# Nanobody design against an EthD domain-containing protein

The surface this nanobody covers is a helical stretch and a neighbouring strand of an EthD domain-containing protein from Actinomycetota. It offers aromatic and aliphatic side chains, polar groups and exposed backbone.

Target sequence: MRLVRWNADAMTTKITVVFDNPLQPEEFETGYHAGHLALAEALPGALRVEAAKVWPKEDGSPTPAYRLVDVYFADYDAACDAVQTPQAAVWFADLQRLASGGARVVFADVERGNERDQR

Starting nanobody: QVQLVESGGGLVQAGGSLRLSCAASGRIFILINMGWYRQAPGKQRELVAAITLAGDTNYGDFVKGRFTISRGNAKNTVYLQMNSLSVEDTAVYYCAAKGIGGIGQALRSESDVDYWGQGTQVTVSS

Modelled complex:
């Protein structure tokens, strides 16, 4: 019997890409701005794409990450369907091209949003 | 929950050819790198060939242009065309893949592999 939630498995799911510090940041930035985000936005079922650049440390030492890309889907099944498409293959090939320093990709359920008061 | 299923192994005479195939199945995420390793009796498992999602290839030194790795249109299949086989190529051949988490890394060592196939025997007779 479903009570409040229609389906316990129907949580918003995101794919998060964490780019590690590239070997040559200038080359990364050139390739990244040549259309990387458009490939992420083209994934079937994508609801939202968020892209962020990690703030540098004042002492210039390496940060734990370089850039983040989040792609939101209605649920886990939608995210899994998306990565099996030709559009996803193009997106992941571009990730591989850019990721001279490596990248990490995770699927995660979004358990809480920030729809409360602004902070 | 990625399963790698190999086919195409068997017995072949020296100088002959075989084509190995490997297909990923199950609830599949994109496999960033796919490839083939082999292990002969009493030897360590060694890289035969690897291919990235972009199609870049890497071969073990012993291949010497005789083998060609390729990746299917869906990117979840990989093939190994083996030509000019010799008795030294007799081994169990394993499909290998690396999942999404290791983008930018090649299949250079066994520690880079997330998923292994069961292996298929290739036997080259003289």
């Amino acid at each position: 019997m479903r009570l409040v939630r229609w389906n316990a498995d129907a949580m918003t799911t995101k794919i998060t890409v964490v780019f590690d510090n590239p070997l040559q940041p200038e080359e990364f930035e050139t390739g990244y701005h040549a259309g990387h985000l458009a490939l992420a936005e083209a994934l079937p079922g994508a609801l939202r794409v968020e892209a962020a650049k990690v703030w540098p440390k004042e002492d210039g030492s390496p940060t734990p990450a370089y850039r983040l890309v989040d792609v939101y889907f209605a649920d886990y099944d939608a995210a899994c369907d998306a990565v099996q498409t030709p559009q996803a293959a193009v997106w992941f090939a571009d990730l591989q091209r850019l990721a001279s320093g490596g990248a990490r990709v995770v699927f995660a359920d979004v358990e809480r949003g920030n729809e409360r008061d602004q902070r | 929950q990625v399963q790698l299923v190999e086919s195409g192994g068997g017995l072949v005479q020296a100088g002959g050819s075989l084509r190995l195939s490997c297909a990923a199945s199950g609830r599949i995420f994109i496999l960033i790198n796919m490839g083939w390793y082999r292990q002969a009796p009493g030897k360590q498992r060694e890289l035969v060939a690897a291919i990235t999602l972009a199609g870049d290839t890497n071969y073990g030194d012993f291949v010497k242009g005789r083998f060609t790795i390729s990746r299917g249109n869906a990117k979840n299949t990989v093939y190994l065309q083996m030509n000019s086989l010799s008795v030294e190529d007799t081994a169990v051949y394993y499909c290998a893949a690396k999942g999404i988490g290791g983008i930018g890394q090649a299949l250079r060592s066994e520690s880079d592999v997330d998923y292994w196939g069961q292996g298929t025997q290739v036997t080259v007779s003289s």

Numbering is sequential along each chain and follows no antibody scheme. At the start, binder Ile30 (CDR1), Leu53 (CDR2) and Ile100 (CDR3) contact target Phe92, while all three loops also reach target Gln96. Each trial alters the template, meaning the best design so far. All structures and binding effects are computed estimates that only experiments could confirm.

## Trial 1: Leu53→Met and Ile100→Thr

The predicted affinity of the Leu53→Met, Ile100→Thr variant comes out behind the template's. Binder Leu53 rests against target Phe92 and Ala93, and binder Ile100 against target Phe92 and Phe107. The variant cannot be placed reliably, so its contacts are unknown. A small polar threonine may suit the two rings poorly, but either swap could be responsible.

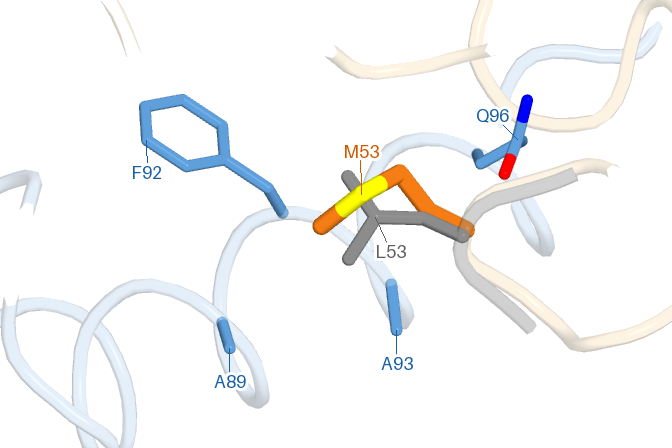
Leu53→Met laid onto the template's pose, with the old side chain gray, the new one orange, and target Ala89, Phe92, Ala93 and Gln96 blue. Here and below, any dashes link polar atoms that lie close in one sampled model; only those that persist from model to model count as bonds in the text.

## Trial 2: Ile30→Ser and Ile32→Val

When Ile30→Ser and Ile32→Val are introduced, the modelled complex is weaker. In CDR1, Ile30 covers target Val83 and Phe92, and binder Ile32 lies against target Gln96. Both swaps remove nonpolar surface, a plausible cost, although the variant yields no dependable structure to check this against. Neither is kept.

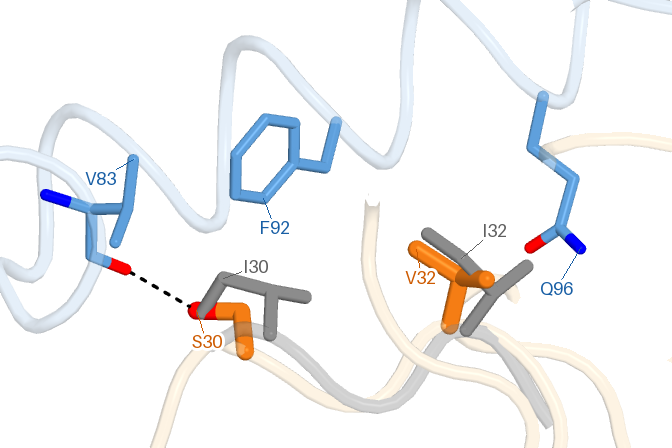
Ile30→Ser and Ile32→Val with target Val83, Phe92 and Gln96.

## Trial 3: Phe29→Met and Thr52→Arg

Were the binder to take on Phe29→Met and Thr52→Arg, the expected result would be little change in binding. In CDR1, Phe29 only grazes target Val83, and methionine finds no lasting partner. In CDR2, arginine keeps threonine's contact with target Gln96 and adds a hydrogen bond to its backbone. Binder Ile32 also gains a backbone hydrogen bond to that glutamine. The extra bonds bring no net benefit, and the template stands.

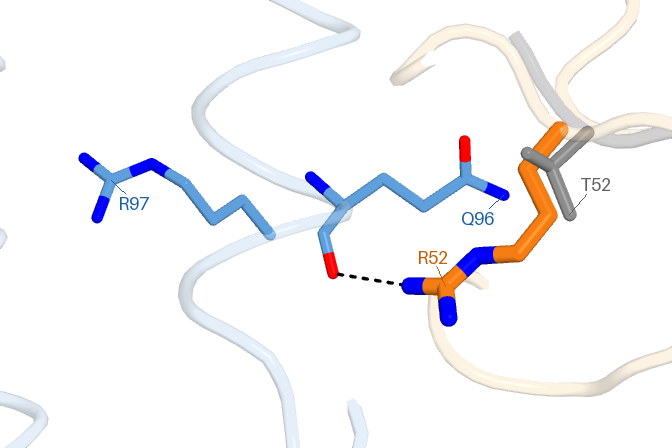
Thr52→Arg with target Gln96 and Arg97.

## Trial 4: Leu53→Val

Per the model, Leu53→Val probably leaves recognition of the target intact. Valine still meets target Ala93 but gives up leucine's contact with target Phe92 and its backbone hydrogen bond to target Gln96. Binder Ala54 now also touches target Ala93, which may compensate. The template keeps leucine.

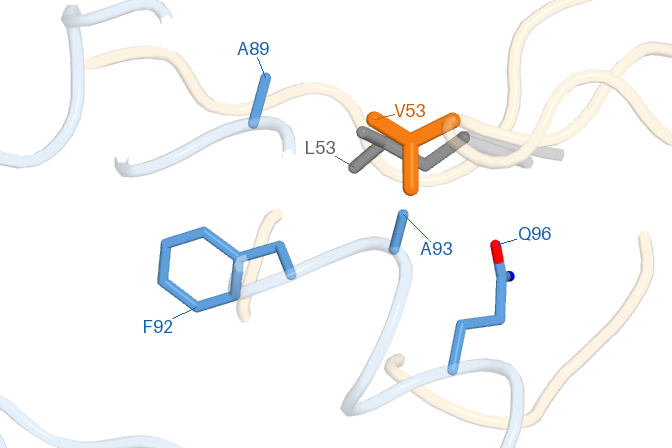
Leu53→Val with target Ala89, Phe92, Ala93 and Gln96.

## Trial 5: Gly104→Arg

The prediction for Gly104→Arg places it above the template. This CDR3 glycine only brushes target Gln96 and Ala99, whereas arginine hydrogen-bonds to Gln96 through its own backbone. Binder Ile32 gains a similar bond, and binder Gln105 now bonds to the backbone of target Gln96 and Arg97. No salt bridge appears, so the gain may come from replacing a flexible glycine and settling the loop. The swap joins the template.

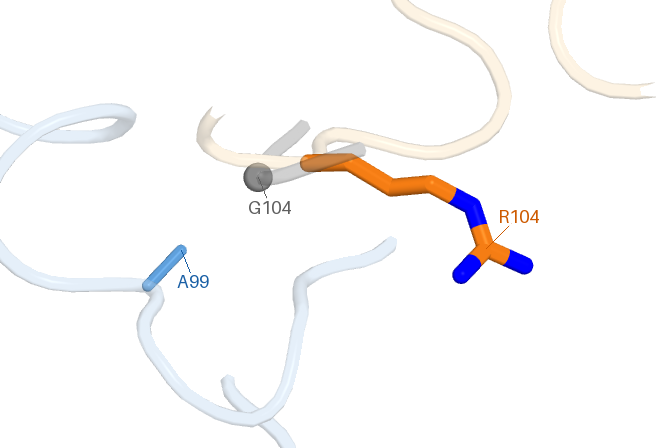
Gly104→Arg with target Ala99.

## Trial 6: Ile30→Pro

The Ile30→Pro variant's computed affinity sinks far below the template's. Isoleucine fits against target Val83 and Phe92, while no trustworthy binding arrangement emerges with proline. Proline has less reach, lacks a backbone NH and restricts the chain, so it may both uncover this patch and distort CDR1. It is dropped.

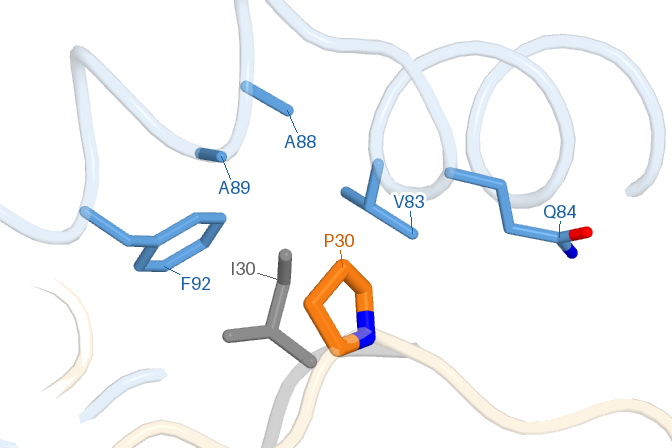
Ile30→Pro laid onto the template's pose, with target Val83, Gln84, Ala88, Ala89 and Phe92.

## Trial 7: Ile28→Thr and Gly101→Tyr

Set against the template, the Ile28→Thr, Gly101→Tyr variant comes out ahead in predicted affinity. CDR1 position 28 skims target Gln84 before and after. In CDR3, Gly101 makes only faint contact with the target strand, but tyrosine pairs backbone to backbone with target Val105 and leans on target Phe107. Elsewhere, binder Phe29 gains target Gln84 and binder Ile30 leaves target Val83. The contacts suggest tyrosine matters more, though this trial cannot separate the swaps. Both are carried forward.

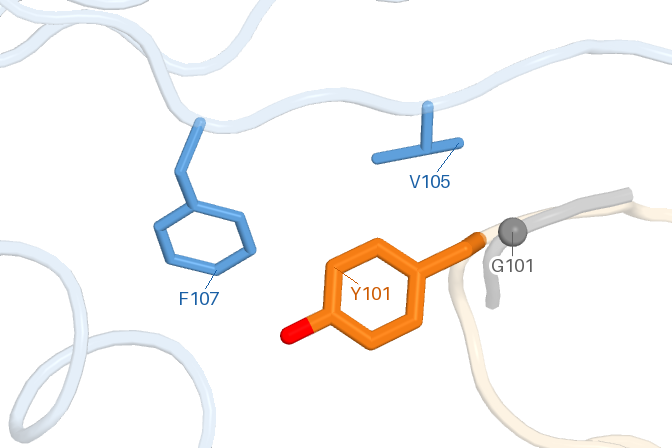
Gly101→Tyr with target Val105 and Phe107.

## Trial 8: Gln105→Trp

With Gln105→Trp in CDR3, the complex is predicted to be much weaker. Glutamine bonds to the backbone of target Gln96 and Arg97 and nestles against target Ala99 and Ser100. Tryptophan instead contacts target Leu95, Gln96, Ala103 and Val105. Binder Tyr101 loses its strand hydrogen bond, and binder Ile103 loses packing against target Gln96 and Ala103. The bulky ring seems to compete with its own neighbours, and glutamine stays.

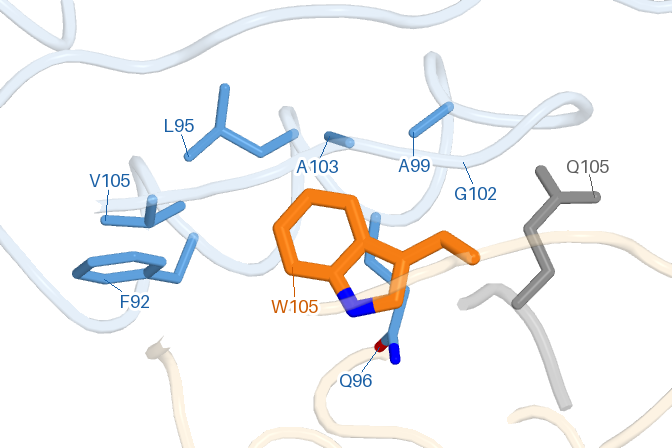
Gln105→Trp, the template laid onto the new pose, with target residues including Leu95, Gln96, Ala103 and Val105.

## Trial 9: Ile32→Trp and Thr52→Val

Adopting Ile32→Trp and Thr52→Val would bring a large predicted loss of binding. Binder Ile32 now touches target Phe92 and Gln96, and binder Thr52 also flanks that glutamine. The variant's placement is too uncertain to read. Tryptophan may crowd the helix, or the threonine hydroxyl may be missed. Both swaps are discarded.

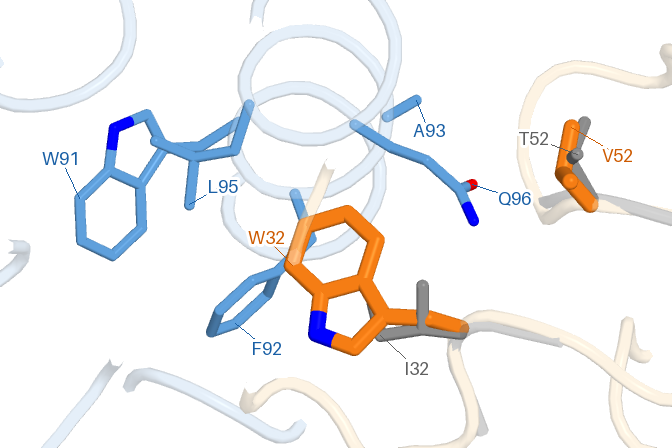
Ile32→Trp and Thr52→Val laid onto the template's pose, with target Trp91, Phe92, Ala93, Leu95 and Gln96.

## Trial 10: Thr52→Gln and Gln105→Ser

Per the model, Thr52→Gln with Gln105→Ser probably impairs recognition severely. Binder position 52 keeps its contact with target Gln96. Serine, however, only grazes that residue, losing both hydrogen bonds to the target backbone and the contacts with target Ala99 and Ser100. Binder Ile32 also loses its packing against target Phe92 and Gln96. Serine is plausibly too short, though the other swap may contribute. The template is unchanged.

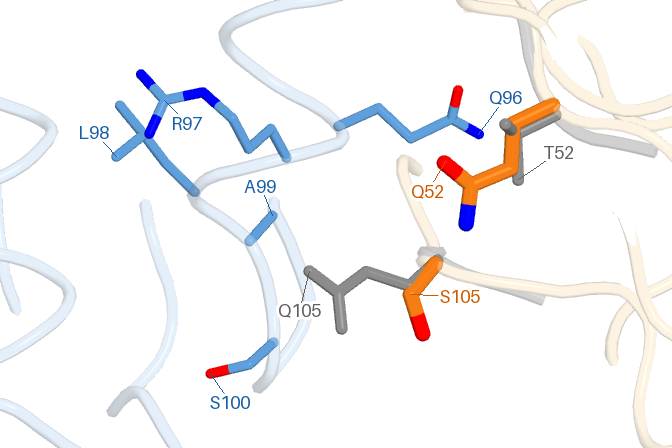
Gln105→Ser and Thr52→Gln with target Gln96 through Ser100.

## Trial 11: Tyr101→Arg

The calculation for Tyr101→Arg places it below the template. The backbone pairing with target Val105 survives, but the contact with target Phe107 disappears. This suggests that the aromatic ring contributes something beyond the backbone bond, and tyrosine remains.

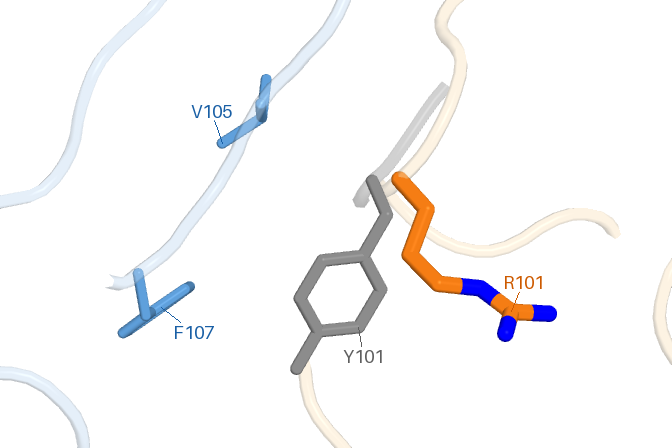
Tyr101→Arg with target Val105 and Phe107.

## Trial 12: Ile30→Trp and Ile32→Thr

With Ile30→Trp and Ile32→Thr, modelled affinity probably rises above the template's. Binder Ile30 by now touches target Ala88 and Ala89. Tryptophan spreads across target Gln84, Thr85, Ala89 and Phe92 and hydrogen-bonds to the Thr85 backbone, while threonine preserves the contacts of binder Ile32. Binder Ile100 gains target Val83, and binder Gln105 loses its bond to target Gln96. The broad indole with its NH donor is the likelier cause, although it is never tested alone. Both swaps enter the template.

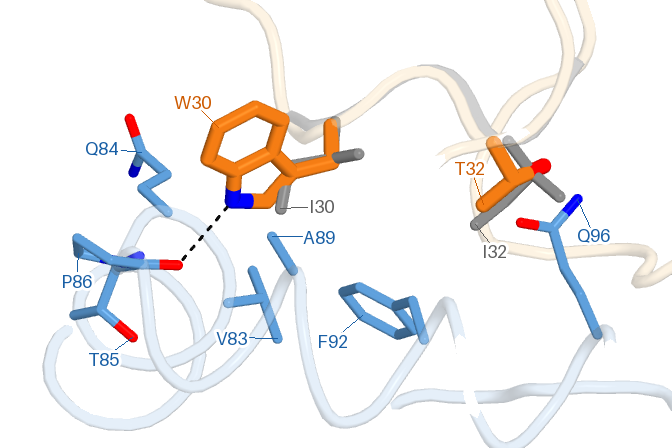
Ile30→Trp and Ile32→Thr with target residues including Gln84, Thr85, Ala89, Phe92 and Gln96.

## Trial 13: Leu53→Ser

The Leu53→Ser variant comes out far behind the template in predicted affinity. Leucine covers target Phe92 and Ala93, and with serine the model settles on no convincing complex. Since valine was tolerated in an earlier template, this CDR2 site appears to need nonpolar bulk more than leucine's exact shape. Leucine is retained.

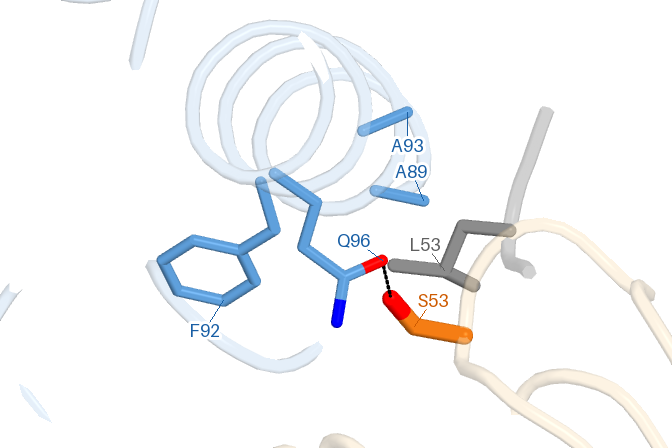
Leu53→Ser with target Ala89, Phe92, Ala93 and Gln96.

## Trial 14: Gln105→His

When Gln105→His is introduced, the computed complex is far weaker. Glutamine bonds to the backbone of target Arg97 and lies along target Ala99 and Ser100, whereas histidine holds no stable contact. Its ring is polar too, but presumably cannot match the reach and geometry of the flexible amide side chain. The swap is rejected.

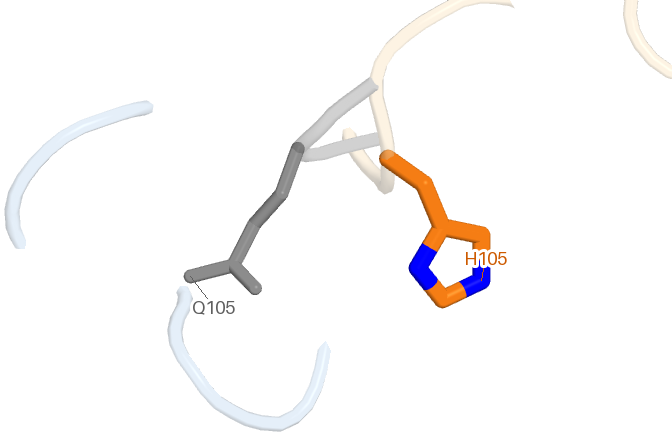
Gln105→His, the template laid onto the new pose, with no target residue near enough to draw.

## Trial 15: Ile100→Arg

Were the binder to take on Ile100→Arg, a large loss of binding would be expected. Isoleucine sits among target Val83, Phe92 and Phe107, and the variant has no well-defined bound position. Burying a charge in this hydrophobic patch is probably costly, which is consistent with the polar threonine in trial 1. Isoleucine stays.

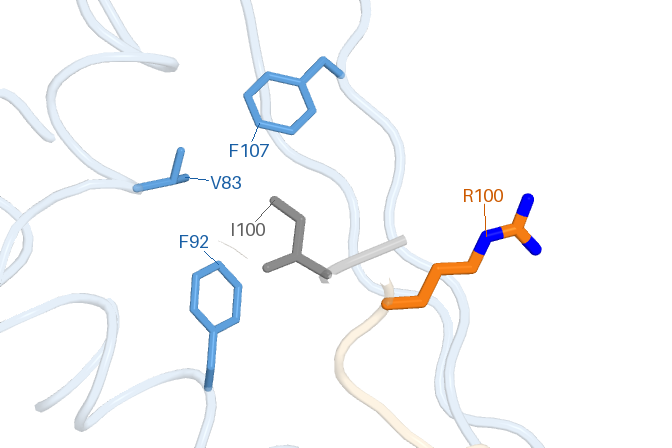
Ile100→Arg laid onto the template's pose, with target Val83, Phe92 and Phe107.

## The final design

The best design comes from trial 12 and is predicted to bind far better than the start. It carries Ile28→Thr, Ile30→Trp, Ile32→Thr, Gly101→Tyr and Gly104→Arg.

Final nanobody: QVQLVESGGGLVQAGGSLRLSCAASGRTFWLTNMGWYRQAPGKQRELVAAITLAGDTNYGDFVKGRFTISRGNAKNTVYLQMNSLSVEDTAVYYCAAKGIYGIRQALRSESDVDYWGQGTQVTVSS

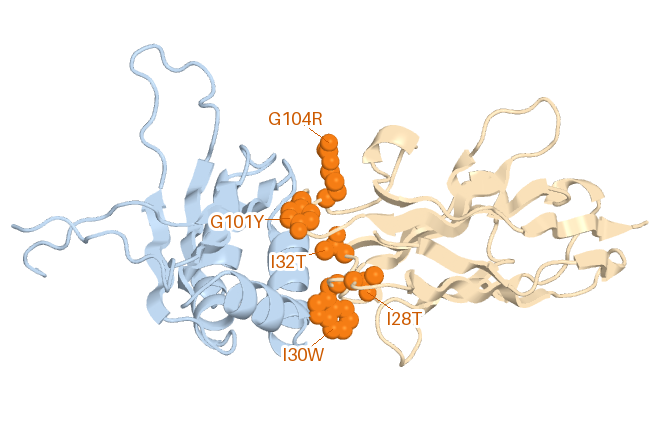
The final complex, with the target pale blue, the binder pale orange and side chains that differ from the start as orange spheres.

## What this target wants

The predictions favor nonpolar cover over target Val83, Phe92 and Phe107. On the binder, that means isoleucine at 100, an aliphatic residue such as leucine at 53, aromatic tyrosine at 101 and probably tryptophan at 30. Binder Tyr101 and Ile103 also pair with the backbone of the target strand.

Around target Gln96 and the end of its helix, they favor hydrogen bonds and modest packing. Binder Asn33 supplies one bond, supported by isoleucine or threonine at 32, arginine rather than glycine at 104, and especially glutamine at 105, where every variant tried fares much worse.

The predictions argue against proline at binder position 30, serine at 53, arginine at 100 or 101, and tryptophan or histidine at 105. Large rings appear to help where they reach uncovered target surface and to hurt where they disrupt existing hydrogen bonds.